Mutating a nanobody against a RelE/StbE toxin

The target is a RelE/StbE addiction module toxin from Methanomicrobiales.

Target sequence: MSKFTLLISKGAERDLAQLPKFARRSLEVAFAELELLENPREKLGPLKGRAKGLYSLRTGEYRAILEIFDNKLMLLVIEAGHRKTIYRKYQS

Starting nanobody sequence: QLQLVESGGGLVQAGGSMRLSCAASRNIDNYIMGWHRQAPGKQRELVAKIFLDMTNYADSVKGRFTISRDNTKNTVYLQMNSLKVEDTAVYYCAAKLVLGARTYWGQGTQVTVSS

Computed backbone of the complex, before any changes:
Amino acid sequence: MSKFTLLISKGAERDLAQLPKFARRSLEVAFAELELLENPREKLGPLKGRAKGLYSLRTGEYRAILEIFDNKLMLLVIEAGHRKTIYRKYQS
Amino acid sequence: QLQLVESGGGLVQAGGSMRLSCAASRNIDNYIMGWHRQAPGKQRELVAKIFLDMTNYADSVKGRFTISRDNTKNTVYLQMNSLKVEDTAVYYCAAKLVLGARTYWGQGTQVTVSS
Repeated sequence: MSKFTLLISKGAERDLAQLPKFARRSLEVAFAELELLENPREKLGPLKGRAKGLYSLRTGEYRAILEIFDNKLMLLVIEAGHRKTIYRKYQS
Repeated sequence: QLQLVESGGGLVQAGGSMRLSCAASRNIDNYIMGWHRQAPGKQRELVAKIFLDMTNYADSVKGRFTISRDNTKNTVYLQMNSLKVEDTAVYYCAAKLVLGARTYWGQGTQVTVSS
């Protein structure tokens, strides 16, 4: 049973609104699948370096960046976008 | 502004079956739908969740309960088989937009399992 609730920051809401409709839908489906998982980390890639502590969720060419709050059972989406834009910011 | 109405509850003998329905006031494609239950003196607990074809269940009901949906009728179902006295509770339908913070709740339907 999934214990986590997924929430989205104001910034990530704006990010999603600027994506093509198909990309936004793909991310929304991925978010819902993540919220149903018993262990959401199974579908998340941990980020490294100065982004350590953050996680990425992948669907096709698009990514979302999340924080995980285990004690609050919360997944917070903080950013979303095309993989090239996202990874330039977090892997440079 | 999303309204949820549960139906199908009642009295049933242990070992029996019952199907609950939850009618939504609008299309449910973008909602994570779920069933929760609350027994007297206990906290409300999650029973099952569904989004599109993806489902998940509490361990206590796996293999006995099935959640399903009919998006043409904006309705979610809970098929409850092999009912036990400990399944006695008020069952609530819940809905949350994938990107939303608010959970909408129905009024609940009583399920009573007698021995």

Every structure and outcome here comes from computation, and nothing has been measured.

What does N30W do to the binder, whose Asn30 hydrogen-bonds to target Arg25 from the CDR1 loop?

Result: The mutant scores below the starting design, which remains the baseline. Tryptophan lies against target Arg25, Glu28 and Val29, but the broader contact may not make up for its bulk and the lost hydrogen bond.

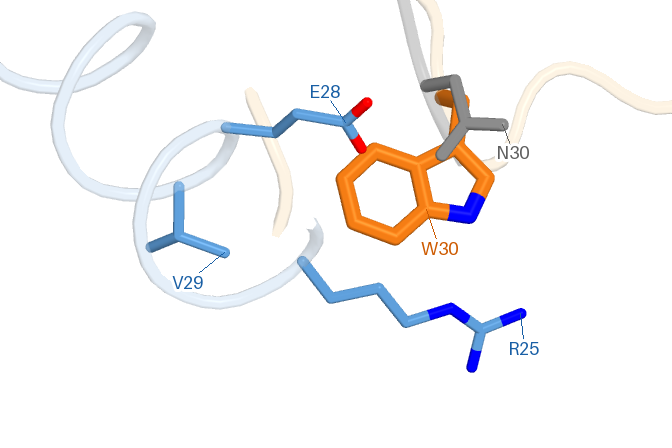
N30W beside target Arg25, Glu28 and Val29, with the old side chain gray, the new one orange and target residues blue. Each close-up shows one of several predicted models, with close polar atoms joined by dashes; a bond that most other predictions lack is treated as absent in the text.

What if N30D replaces that neutral hydrogen-bonding group with a negative charge?

Result: Predicted affinity is lower. Aspartate forms a salt bridge with target Arg25, so pairing opposite charges is apparently not enough here.

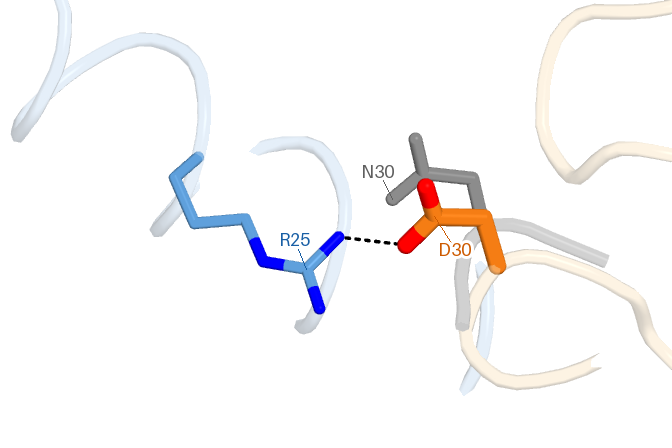
N30D beside target Arg25.

In CDR3, binder Val98 rests on the target's helical residues Glu28, Phe31 and Ala32. How does V98L fare?

Result: It comes out far behind in the prediction. The nanobody can no longer be placed reliably on the target, perhaps because the longer leucine does not fit against the helix.

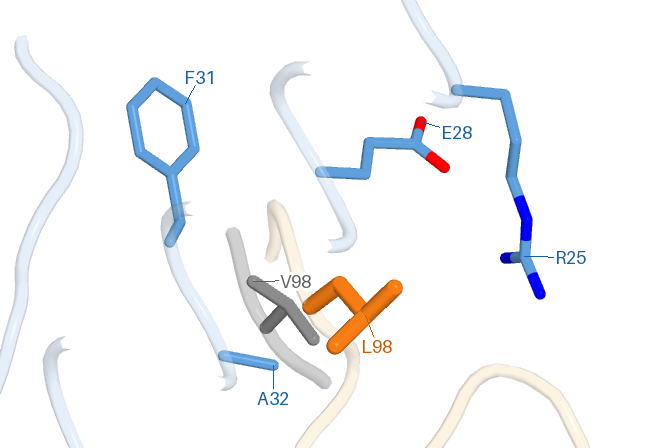
V98L with target Arg25, Glu28, Phe31 and Ala32.

Binder Lys96, also in CDR3, touches target Thr5, hydrogen-bonds to the backbone of Leu6, and packs against Glu35 in a salt bridge. What happens with K96R?

Result: The modelled interaction gets stronger, and K96R joins the baseline. Arginine keeps only the bridge to target Glu35, but binder Lys49 now pairs with that glutamate too, and binder Asn56 hydrogen-bonds to the backbone of target Ser2. The benefit may come from this wider adjustment.

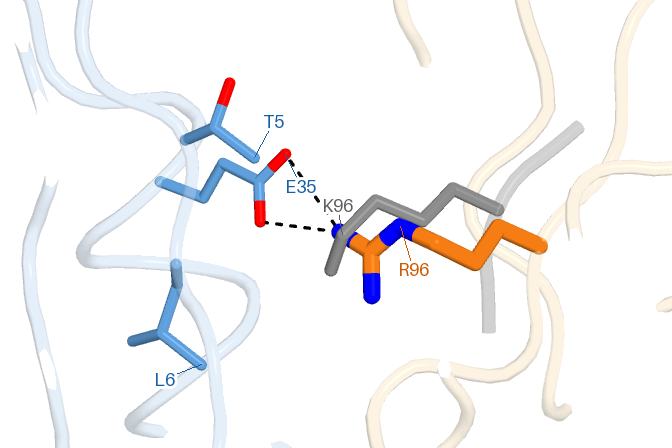
K96R with target Thr5, Leu6 and Glu35.

In this baseline, binder Val98 contacts target Glu28 and Ala32. What does the extra carbon of V98I do?

Result: Predicted affinity is much lower. Isoleucine touches the same residues, so the contacts do not explain the drop, although a tight space would fit both this result and the one for leucine.

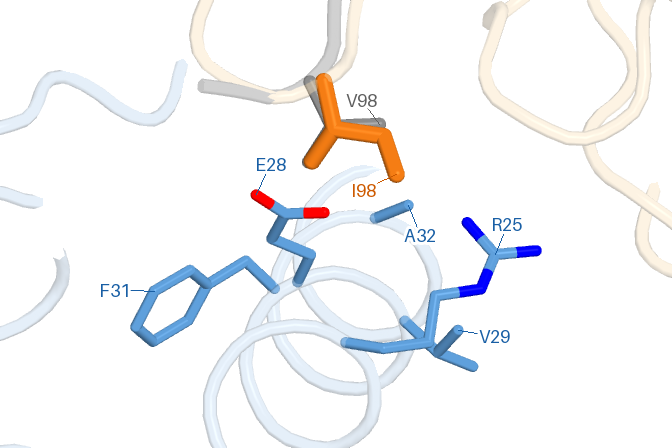
V98I with target Arg25, Glu28, Val29, Phe31 and Ala32.

Binder Asn30 still hydrogen-bonds to target Arg25. How does N30D behave with K96R in place?

Result: It is again predicted to be deleterious. Aspartate bridges to target Arg25 but also sits near Glu28, where repulsion may offset the attraction. Binder Asn56 loses its hold on target Ser2.

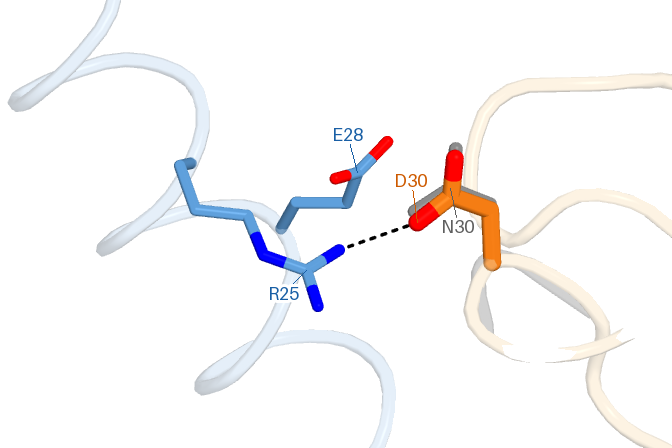
N30D with target Arg25 and Glu28.

What about N30G, which removes the side chain that bonds to target Arg25?

Result: This mutant comes out ahead in the prediction, making N30G+K96R the baseline. Glycine only grazes target Arg25 and Glu28, and the contact with target Ser2 is lost here too, but neighbouring binder Asp29 gains a salt bridge to Arg25. A small, flexible residue probably lets the loop bring that aspartate into position.

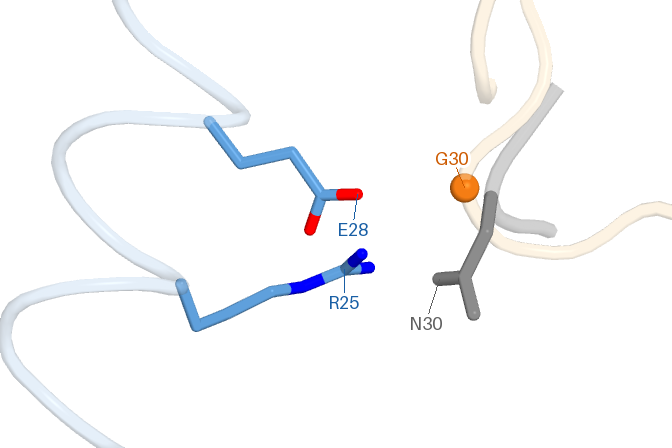
N30G with target Arg25 and Glu28.

Binder Val98 now sits against target Glu28, Phe31 and Ala32. What happens when V98F puts an aromatic ring there?

Result: The mutant scores far below the baseline. No dependable binding arrangement emerges. Leucine, isoleucine and phenylalanine are all larger than valine, which suggests there is little spare room.

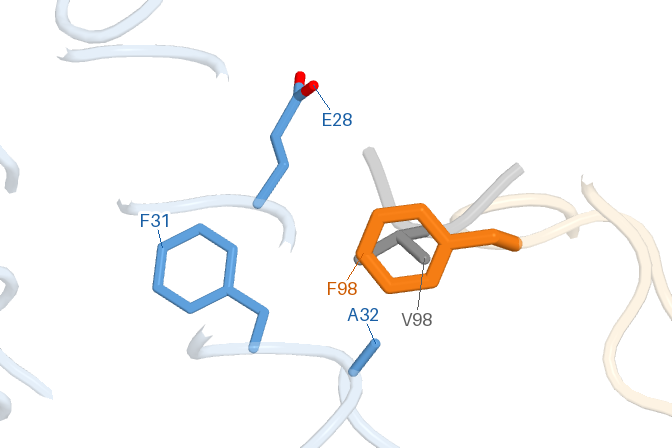
V98F with target Glu28, Phe31 and Ala32.

Next along CDR3, binder Leu99 leans on target Arg24, Glu28 and Phe31. What is the effect of a positive charge, through L99R?

Result: The modelled interaction gets weaker. Arginine reaches target Ile8 and Leu16 and bridges to Glu13 and Glu28, but it leaves Phe31 and lies close to the positive Arg24. Binder Asp29 also loses its salt bridge. These costs plausibly outweigh the new pairings.

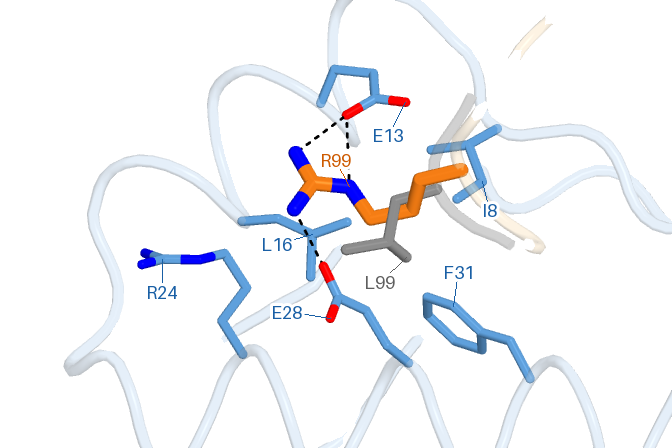
L99R with target Ile8, Glu13, Leu16, Arg24, Glu28 and Phe31.

And if L99W swaps the same leucine for a large, uncharged ring system?

Result: The mutation is predicted to be strongly deleterious. Tryptophan keeps leucine's partners and adds target Ile8, Leu16 and Leu27, so lost contacts are not the explanation. Accommodating its bulk may strain the loop.

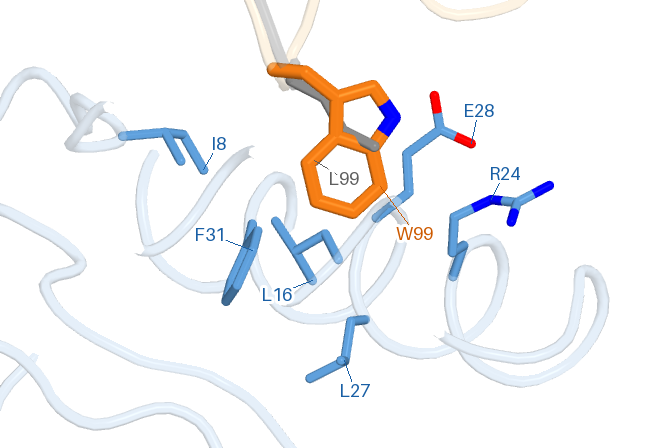
L99W with target Ile8, Leu16, Arg24, Leu27, Glu28 and Phe31.

In CDR2, binder Lys49 forms a salt bridge with target Glu35 and touches Leu36. How does the nonpolar K49L compare?

Result: Predicted affinity is far lower. Leucine still meets target Leu36 but cannot pair with Glu35, and binder Asp29, Ile32 and Asn56 lose contacts as well. The lysine's charge seems to help seat the whole interface.

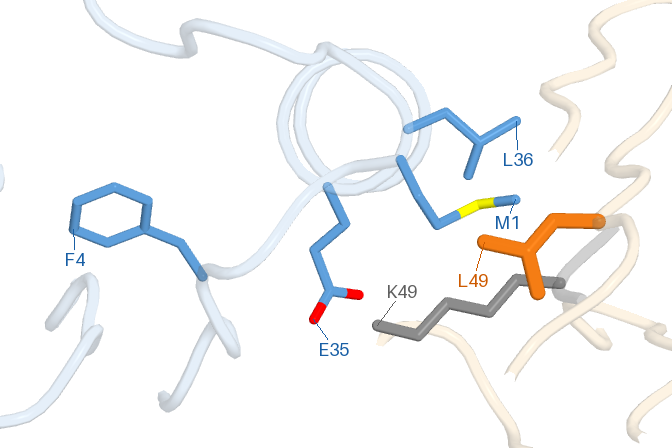
K49L with target Met1, Phe4, Glu35 and Leu36.

Binder Ala101 in CDR3 makes no consistent contact with the target. What does A101N change?

Result: It scores above the baseline and is carried forward. Asparagine settles against Leu7 and Ile8 on a target strand and hydrogen-bonds to the Ile8 backbone. Binder Arg96 gains a bond to the backbone of target Leu6, while binder Leu99 lets go of target Arg24. An amide suits exposed backbone groups and likely helps fasten CDR3 along the strand.

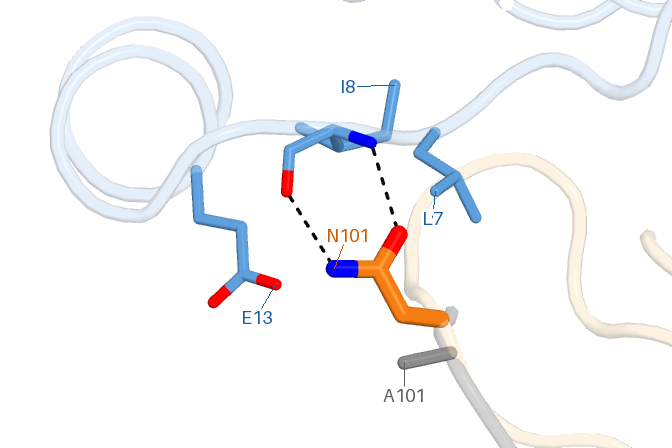
A101N with target Leu7, Ile8 and Glu13.

The ring of binder Phe51 in CDR2 covers target Glu28, Val29 and Ala32. What does F51I, a smaller hydrophobic replacement, do?

Result: The mutant falls far behind the baseline in the prediction. Its position on the target becomes uncertain, possibly because a branched side chain cannot cover the helix as a flat ring does.

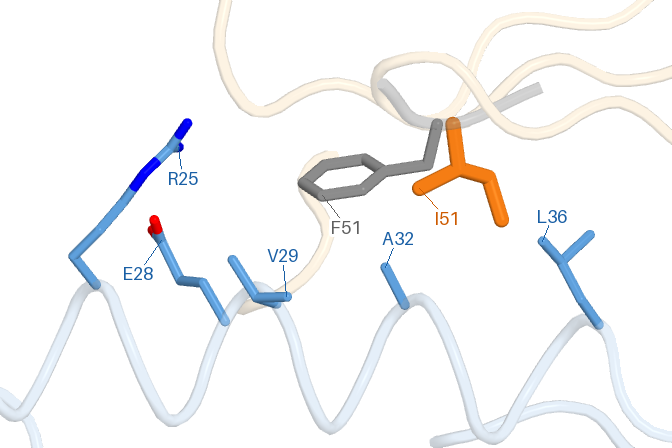
F51I with target Arg25, Glu28, Val29, Ala32 and Leu36.

How does F51T fare, offering that same patch a hydroxyl group?

Result: The modelled interaction is much weaker, again without a well-defined complex. Polar and nonpolar replacements both do badly, pointing to a need for the ring's size or shape.

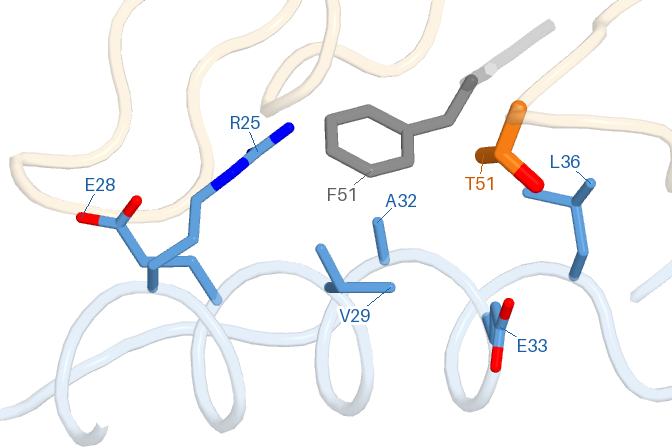
F51T with target Arg25, Glu28, Val29, Ala32, Glu33 and Leu36.

In CDR1, binder Asp29 pairs with target Arg25 while lying near the like-charged Glu28. What comes of D29W?

Result: It scores well below the baseline. Tryptophan rests against target Arg25 without the salt bridge, which appears to be worth more than relief from the nearby repulsion.

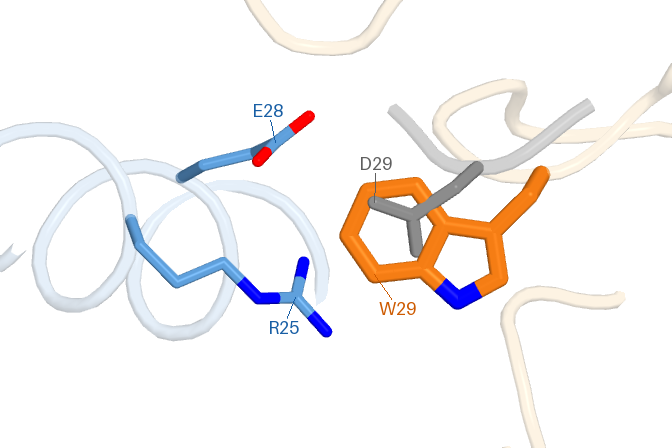
D29W with target Arg25 and Glu28.

Binder Gly100 in CDR3 just brushes target Ile8 and Glu13. What does adding a methyl group with G100A do?

Result: Predicted affinity drops sharply. Alanine finds no lasting contact, and binder Asp29 and Lys49 lose their salt bridges, despite some new contacts in CDR2. Glycine may permit a loop shape that alanine disfavors, with effects across the interface.

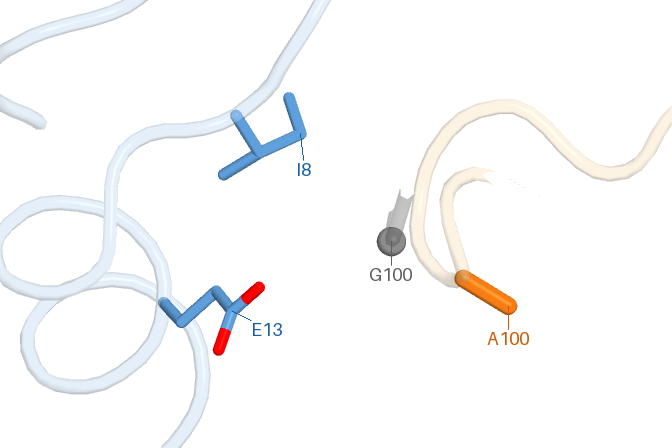
G100A with target Ile8 and Glu13.

The best design overall is N30G+K96R+A101N. It comes out far ahead of the starting nanobody in the prediction, with a confidently modelled interface.

Final sequence: QLQLVESGGGLVQAGGSMRLSCAASRNIDGYIMGWHRQAPGKQRELVAKIFLDMTNYADSVKGRFTISRDNTKNTVYLQMNSLKVEDTAVYYCAARLVLGNRTYWGQGTQVTVSS

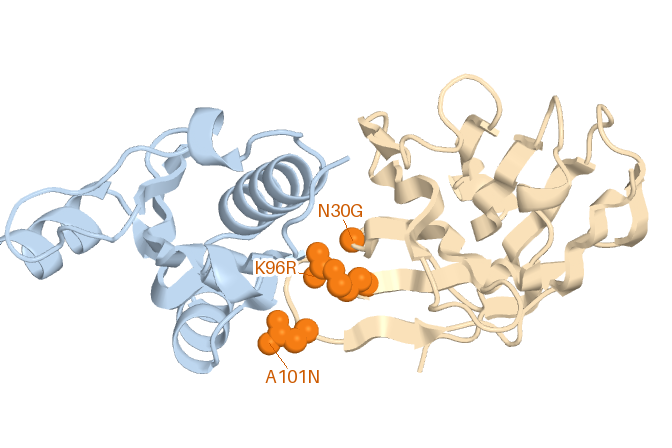
The final complex, with the target pale blue, the binder pale orange and side chains that differ from the start as orange spheres.

The predictions favor a binder that fits closely against the target helix around Glu28, Val29, Phe31 and Ala32. On the nanobody, that means an aromatic ring at position 51, a compact valine at 98 and a medium-sized leucine at 99. Around this core, they favor positive side chains at binder positions 49 and 96 facing target Glu35, an aspartate at 29 facing target Arg25, and an asparagine at 101 bonding to the target's strand backbone. Glycine is preferred at binder positions 30 and 100, probably because it lets the loops place their other residues well.

The models argue against enlarging binder Val98, Leu99 or Gly100, shrinking Phe51, or removing the charges of Asp29 and Lys49. They also discourage new charges that land beside like ones, even where a salt bridge forms. On this target, a side chain that touches more of the surface can still lower predicted affinity.